Engineer: One glutamate stands out on this target, a Tir chaperone family protein from bacteria. It sits on an exposed loop, and several binder side chains gather around it, beside a greasy patch of strands. The binder is a nanobody. Here are both chains, numbered sequentially.

Target: MVRHPEAPMENPKIAQVNNFIRQFSEQLGIPLRPVDESGFTYIARGSATLGINVFPEQNVLIFLAFIMDLPEKKQLPLFSKLLELNLLKTKDGAFAVDFTEKKIYLRALRGLEGLDYPEFVDLVRTLSEVADEWDDKLKAEFPS

Starting binder: EVQLVESGGGLVQAGGSLRLSCVASGISSLSISTAWYRQPPGNERDWVATILSDLTNYADSVKGRFTVSRDNAKNTLYLQMNSLEPEDTATYYCWDFIKDIWGQGTLVTVSS

Predicted starting complex, target first:
Amino acid sequence: MVRHPEAPMENPKIAQVNNFIRQFSEQLGIPLRPVDESGFTYIARGSATLGINVFPEQNVLIFLAFIMDLPEKKQLPLFSKLLELNLLKTKDGAFAVDFTEKKIYLRALRGLEGLDYPEFVDLVRTLSEVADEWDDKLKAEFPS
Amino acid sequence: EVQLVESGGGLVQAGGSLRLSCVASGISSLSISTAWYRQPPGNERDWVATILSDLTNYADSVKGRFTVSRDNAKNTLYLQMNSLEPEDTATYYCWDFIKDIWGQGTLVTVSS
Repeated sequence: MVRHPEAPMENPKIAQVNNFIRQFSEQLGIPLRPVDESGFTYIARGSATLGINVFPEQNVLIFLAFIMDLPEKKQLPLFSKLLELNLLKTKDGAFAVDFTEKKIYLRALRGLEGLDYPEFVDLVRTLSEVADEWDDKLKAEFPS
Repeated sequence: EVQLVESGGGLVQAGGSLRLSCVASGISSLSISTAWYRQPPGNERDWVATILSDLTNYADSVKGRFTVSRDNAKNTLYLQMNSLEPEDTATYYCWDFIKDIWGQGTLVTVSS
């Protein structure tokens, strides 16, 4: 079997997630951006954008949504709020702080082994809803 | 305004090694998700490698030869390129996925 270097074969893990996205796009009746060769795509929902990254070597899928910049003041009350939300509201995801860039994200990591379409859709819907609801609420309560 | 600045490009013989660096200008930091792309002369820009936190992904053409890494203390993205081949000749760009900004590129020329 001969592979052509200029004609890329889609990685099986990327293909797996692309099949989910294609099915979801058909279910919604809305075109959705497929996962590109780097393993990346995104889905926009309301004010939030949910990034989706496939890492074939590690056999995982990462969901990442930007929420807000880390404010310089009132960080302890903000972190307490984020921990409370992680227990009560984020379901399969969690709010997280990137102290290097000083940004707050909603993040979920899911292994690709055994992931099926209904679970993928549930993750996308849940994480998009949480990000959309809380990005503006947290910015309003903890302004920069 | 934030700019990404690549460095470390140059002329190298086939089989050689080169290390590229990318930093954000000013007081900005590189985002948690960054990537390397390259544009061979007369061709489209091709994806090379992505890093998100401690997770990495590579184009098939560079697997085993190139390593992407990030030093958070230095706020620097690296691309270690080993066993270079003439087809690796290209302008290499770093890309900050979150900010959606590109560097101006650094030229790598691999002679046979």

Analyst: That glutamate is target Glu101. In the starting model, binder Lys99 forms a salt bridge with it and Ser31 a hydrogen bond. Nearby, binder Ile32 packs on target Tyr105. Across the site, binder Leu52 and Leu55 cover target Phe55 and Ile62, while Lys63 pairs with target Glu57. All of this, structures and binding effects alike, is computed by a prediction model and not measured at the bench.

Engineer: The first step is p.Lys99Arg, in CDR3. One positive side chain replaces another opposite Glu101. What happens?

Analyst: It ranks far lower, so the starting design remains the current lead. Lys99 has its salt bridge with target Glu101, but with arginine the model finds no placement it trusts. Charge is conserved, so charge alone can't be the reason; arginine's bulkier head group may fit less well here.

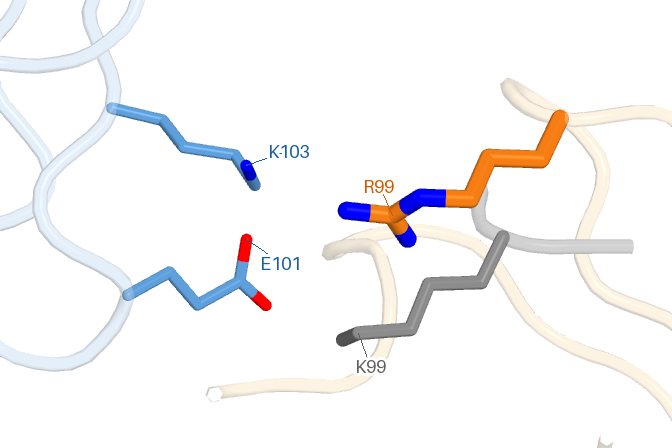
Close-up of p.Lys99Arg beside target residues Glu101 and Lys103 in blue, with the old side chain in gray and the new one in orange. Throughout, dashed lines are the polar contacts of just the one model drawn; the text counts only contacts that most of the models share.

Engineer: Next is p.Ile32Lys, in CDR1. How does it fare?

Analyst: This change is expected to hurt badly, and the current lead stays. Ile32 lies against the ring of target Tyr105, and the lysine version has no reliable pose. A likely reason is that a charged side chain is a poor substitute for a greasy one against that ring.

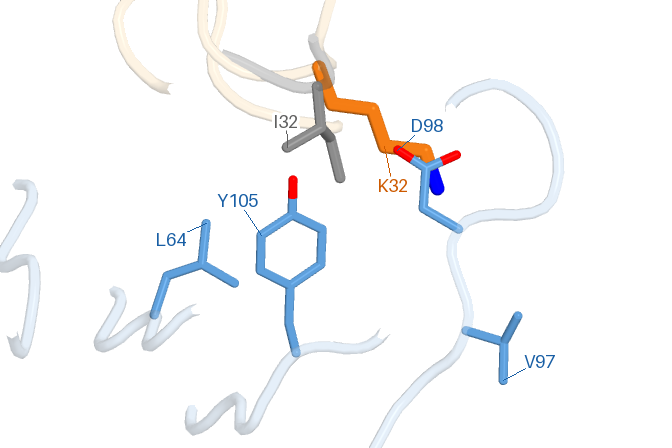
Close-up of p.Ile32Lys, laid onto the earlier design's pose, with target residues Leu64, Val97, Asp98 and Tyr105.

Engineer: Now CDR2, with p.Asn57Ser. The side chain gets shorter but stays polar. Better or worse?

Analyst: It ranks higher, and becomes the current lead. Asn57 hydrogen-bonds to the backbone of target Ser38 and packs on target Phe55. Ser57 gives up that bond and makes only light contact with Phe55, Pro56 and Glu57. In exchange, binder Thr50 now packs on Phe55, and Lys63 on Glu57. Perhaps the smaller side chain lets these neighbors settle closer.

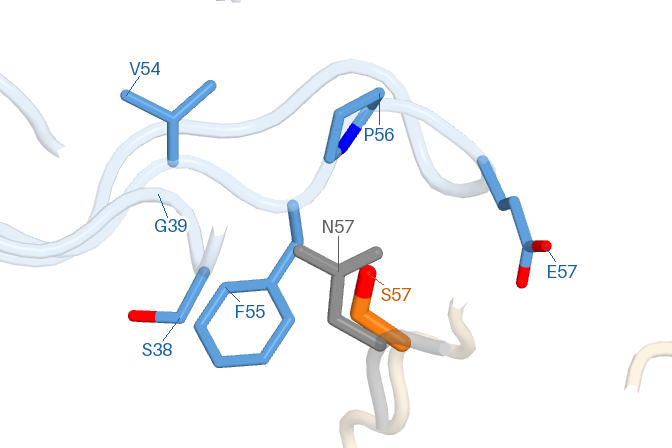
Close-up of p.Asn57Ser with target residues Ser38, Gly39, Val54, Phe55, Pro56 and Glu57.

Engineer: Back in CDR1, p.Ser31Gln swaps one polar side chain for a longer one. Does the loop accept it?

Analyst: Not according to the model: it ranks far lower and isn't carried forward. Ser31 hydrogen-bonds to target Glu101, whereas the glutamine version yields no dependable pose. Glutamine can also hydrogen-bond, so its extra size is the likelier problem.

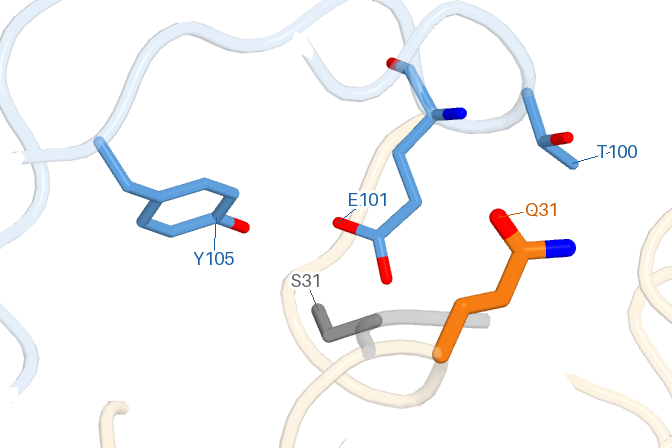
Close-up of p.Ser31Gln with target residues Thr100, Glu101 and Tyr105.

Engineer: What about its neighbor, p.Leu30His?

Analyst: Expect a large loss; the current lead stands. Leu30 only grazes target Glu101, and with histidine the predicted pose can't be relied on. So little contact doesn't explain so large a drop.

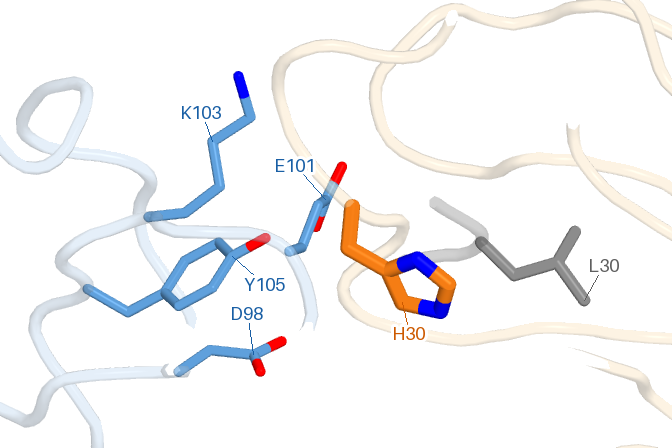
Close-up of p.Leu30His, laid onto the earlier design's pose, with target residues Asp98, Glu101, Lys103 and Tyr105.

Engineer: This step has two changes, p.Ser29Thr + p.Ser31Thr, both in CDR1. Each adds a methyl group and keeps the hydroxyl. Is that tolerated?

Analyst: The pair ranks far lower, and the current lead is unchanged. Ser29 hydrogen-bonds to the backbone of target Thr100 and packs on Thr100 and Glu101; Ser31 bonds to Glu101. With both threonines, the model commits to no pose. The added bulk may matter, but the step can't say which threonine is responsible.

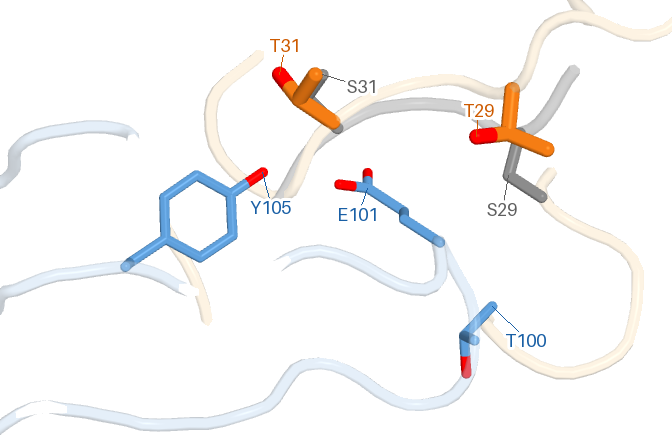
Close-up of p.Ser29Thr + p.Ser31Thr with target residues Thr100, Glu101 and Tyr105.

Engineer: Then p.Ser31His, alone. Could a ring sit beside Glu101?

Analyst: It is expected to hurt, and severely, so the current lead holds. The serine's hydrogen bond to target Glu101 has no trustworthy replacement in the model. As with glutamine, the new side chain is polar but much larger, which again points to size.

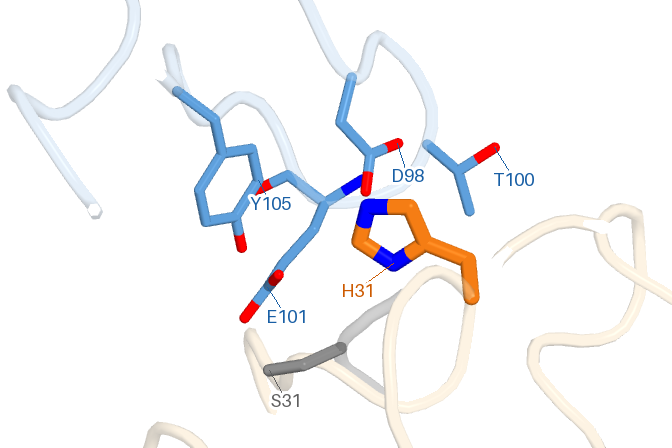
Close-up of p.Ser31His, laid onto the earlier design's pose, with target residues Asp98, Thr100, Glu101 and Tyr105.

Engineer: In CDR2, p.Leu55Asp puts an acid where there is a leucine. What does the model say?

Analyst: It ranks far below the current lead, which stays. Leu55 covers target Phe55, Gln58, Val60 and Ile62, a mostly greasy surface. The aspartate version has no convincing pose, probably because a negative charge gains nothing from such a surface.

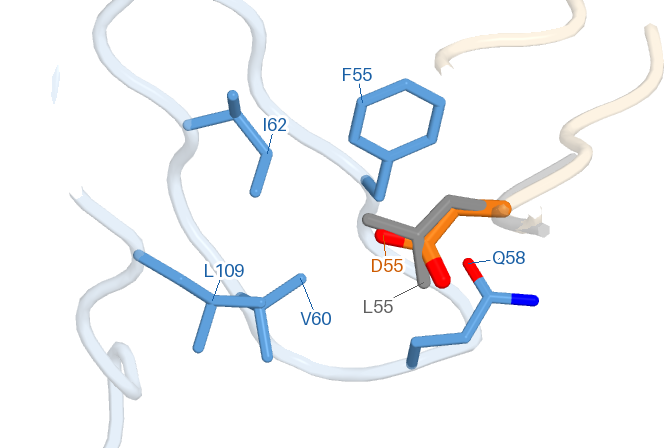
Close-up of p.Leu55Asp, laid onto the earlier design's pose, with target residues Phe55, Gln58, Val60, Ile62 and Leu109.

Engineer: Now p.Ser29Ala, which removes only the hydroxyl. How much does that cost?

Analyst: Almost nothing: it ranks level with the current lead, which is kept. The hydrogen bond to the backbone of target Thr100 disappears, yet Ala29 still packs on Thr100 and Glu101. That bond seems to add little by itself.

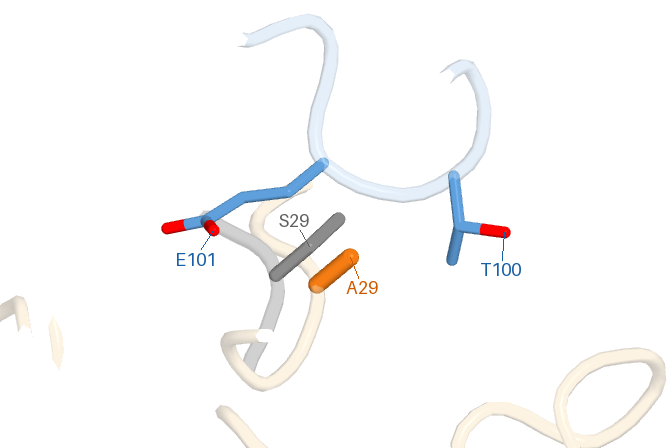
Close-up of p.Ser29Ala with target residues Thr100 and Glu101.

Engineer: At the same position, p.Ser29Tyr goes large and aromatic. And the result?

Analyst: A far lower rank, with no change to the current lead. Tyr29 loses the hydrogen bond to the Thr100 backbone but still packs on target Thr100 and Glu101. Since alanine loses the same bond harmlessly, tyrosine's bulk is the better suspect.

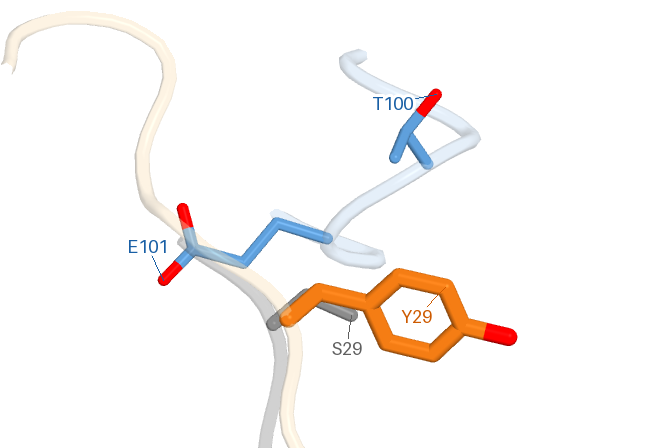
Close-up of p.Ser29Tyr with target residues Thr100 and Glu101.

Engineer: Another pair in CDR1: p.Ser29Trp + p.Ser31Leu. Does more greasy surface help?

Analyst: Together they are expected to hurt a great deal, and the current lead remains. Both serines' contacts with target Thr100 and Glu101 give way to a pose the model doesn't trust. Two large, greasy side chains probably suit this polar loop poorly, though their effects can't be separated.

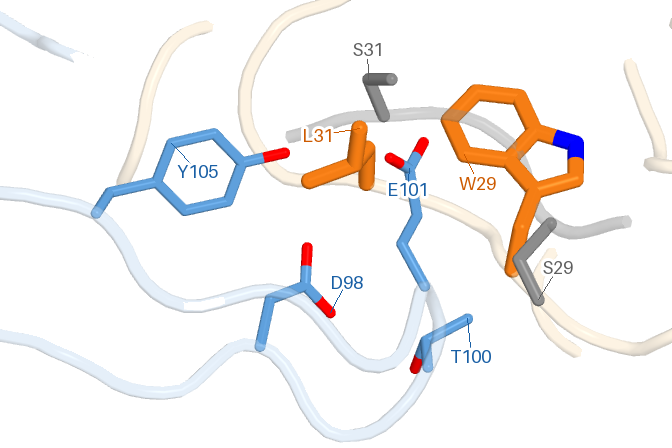
Close-up of p.Ser29Trp + p.Ser31Leu with target residues Asp98, Thr100, Glu101 and Tyr105.

Engineer: With Glu101 so close, p.Ser31Arg offers it a positive charge. Does that pay?

Analyst: No, it ranks far lower and is set aside. Ser31's hydrogen bond to target Glu101 isn't replaced by any salt bridge the model can place with confidence. Opposite charge is evidently not enough here, and arginine, like glutamine and histidine, is much larger than serine.

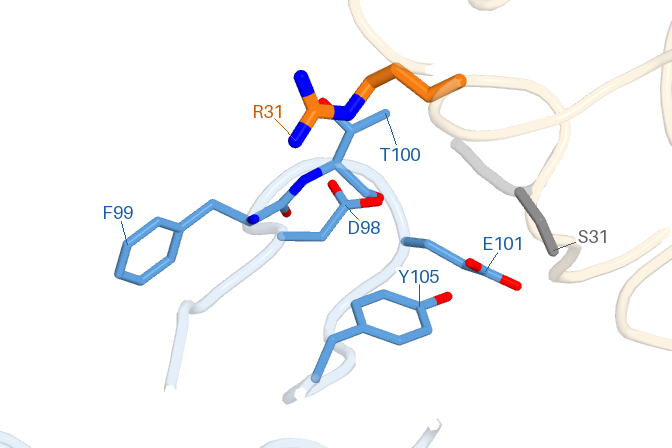
Close-up of p.Ser31Arg, laid onto the earlier design's pose, with target residues Asp98, Phe99, Thr100, Glu101 and Tyr105.

Engineer: Two residues along, p.Ser33Trp is a big jump in size at the end of CDR1. What comes of it?

Analyst: It ranks far higher and becomes the current lead. Ser33 hardly meets target Asn53. Trp33 packs on target Phe40, Gly51, Asn53 and Leu64, and hydrogen-bonds to Asn53. Binder Thr56 also gains a hydrogen bond to target Gln58. Ser31 loses its bond to Glu101, and Leu52 its packing on Asn53. The likely gain is a broad aromatic surface filling space that serine leaves empty.

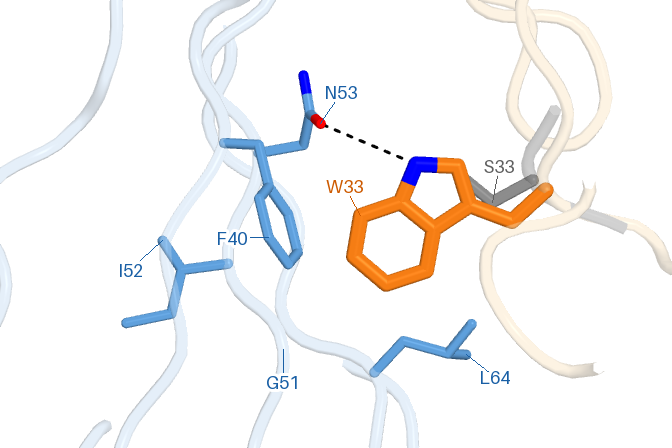
Close-up of p.Ser33Trp with target residues Phe40, Gly51, Ile52, Asn53 and Leu64.

Engineer: On that lead, p.Tyr58Phe + p.Phe97His, one change in CDR2 and one in CDR3. How does the pair do?

Analyst: It ranks higher, and the pair joins the current lead. Tyr58 barely reaches target Glu57; in the new model, the backbone of Phe58 hydrogen-bonds to it. His97 still packs on target Phe40, as Phe97 does, perhaps because both rings are flat and aromatic. Thr56 loses its new side-chain bond to Gln58. Which change brings the benefit is unresolved.

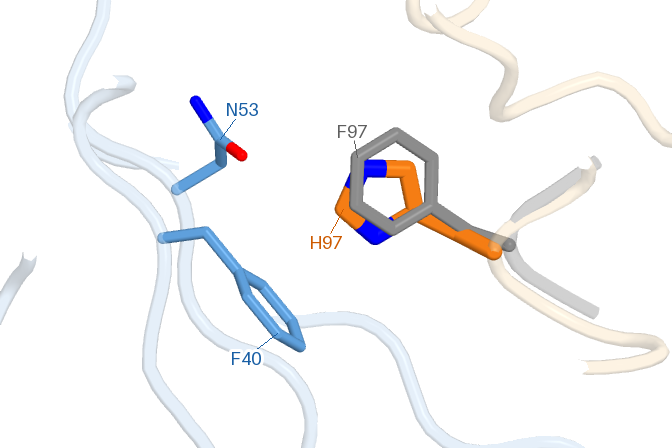
Close-up of p.Phe97His with target residues Phe40 and Asn53.

Engineer: Position 29 again, with p.Ser29Asn. Any movement?

Analyst: Essentially none; it ranks about even, and the current lead stays. Ser29 now only packs on target Glu101. Asn29 keeps that packing and adds a hydrogen bond to the Thr100 backbone, which, as the alanine step suggests, is worth little.

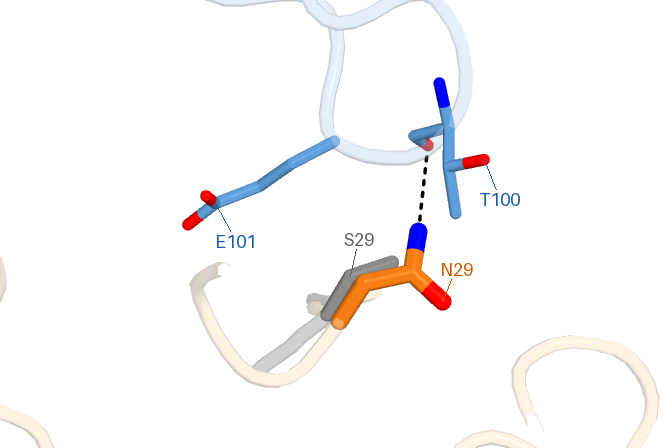
Close-up of p.Ser29Asn with target residues Thr100 and Glu101.

Engineer: Two in CDR3: p.Trp95Phe + p.Ile98Lys. The lysine could reach Glu101. Is that a good trade?

Analyst: The pair ranks lower, though not drastically, and the current lead is kept. Trp95 packs on target Phe40, while Phe95 has no lasting contact with the target. Lys98 does form a salt bridge with Glu101 and stays against Tyr105, but it also sits near target Lys103, and binder Ile32 loses its packing on Tyr105. Repulsion between the two lysines may offset the new salt bridge; the share due to each change is unknown.

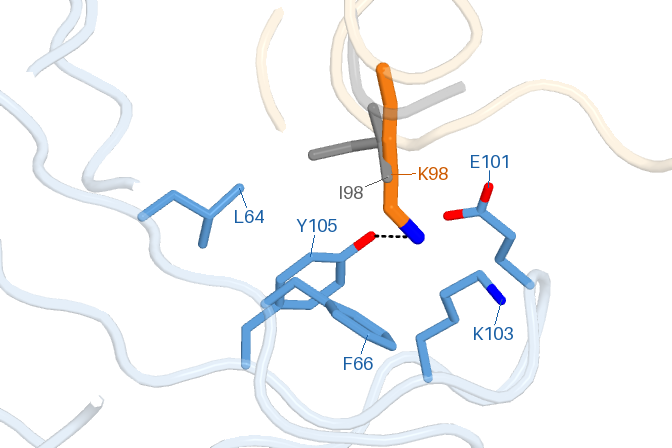
Close-up of p.Ile98Lys with target residues Leu64, Phe66, Glu101, Lys103 and Tyr105.

Engineer: And p.Ser57Val + p.Ile98Arg, spanning CDR2 and CDR3?

Analyst: This pair is expected to hurt badly, so the current lead is unchanged. Ser57 packs on target Phe55 and Ile98 on target Tyr105; with both replaced, no pose is dependable. Arginine puts a charge where a greasy side chain meets a ring, a plausible cause, but valine's part can't be ruled out.

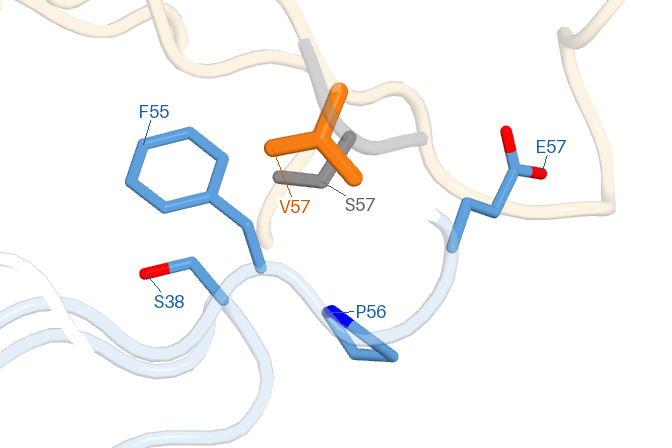
Close-up of p.Ser57Val with target residues Ser38, Phe55, Pro56 and Glu57.

Engineer: So which design finishes on top, and what does it carry?

Analyst: The lead from the p.Tyr58Phe + p.Phe97His step. It also carries p.Asn57Ser and p.Ser33Trp, and is predicted to be far better than the start, with a confident modelled interface.

Final binder: EVQLVESGGGLVQAGGSLRLSCVASGISSLSIWTAWYRQPPGNERDWVATILSDLTSFADSVKGRFTVSRDNAKNTLYLQMNSLEPEDTATYYCWDHIKDIWGQGTLVTVSS

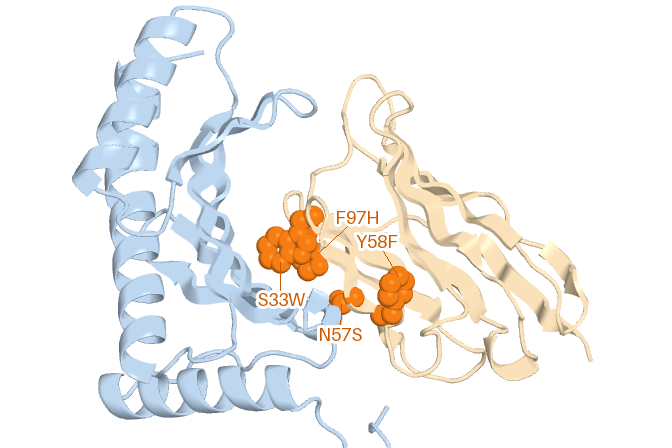
The whole final complex, with the target in pale blue, the binder in pale orange, and the side chains that differ from the start as orange spheres.

Engineer: What does this target want from a binder?

Analyst: The predictions favor a large aromatic at binder position 33, where tryptophan spreads over target Phe40, Gly51, Asn53 and Leu64. They favor greasy side chains at 32, against Tyr105, and at 55, against Phe55, Val60 and Ile62; a charge at either ranks far lower. Position 98 also looks best greasy, though its charged versions are tried only in pairs.

Around Glu101, small is safer. Position 29 accepts serine, alanine or asparagine about equally, but not tyrosine. Position 31 favors serine over every replacement tried, even though the best design no longer uses its hydrogen bond. At 99, lysine is preferred to arginine, so matching charge isn't sufficient.

At 57, serine ranks above asparagine, while valine is untested alone. Phenylalanine at 58 and histidine at 97 help as a pair, and tryptophan at 95 seems worth keeping, with the same caution about paired changes. What to avoid is bulk beside the Glu101 loop, charge on the greasy patch, and trust in any single new hydrogen bond or salt bridge to improve the whole.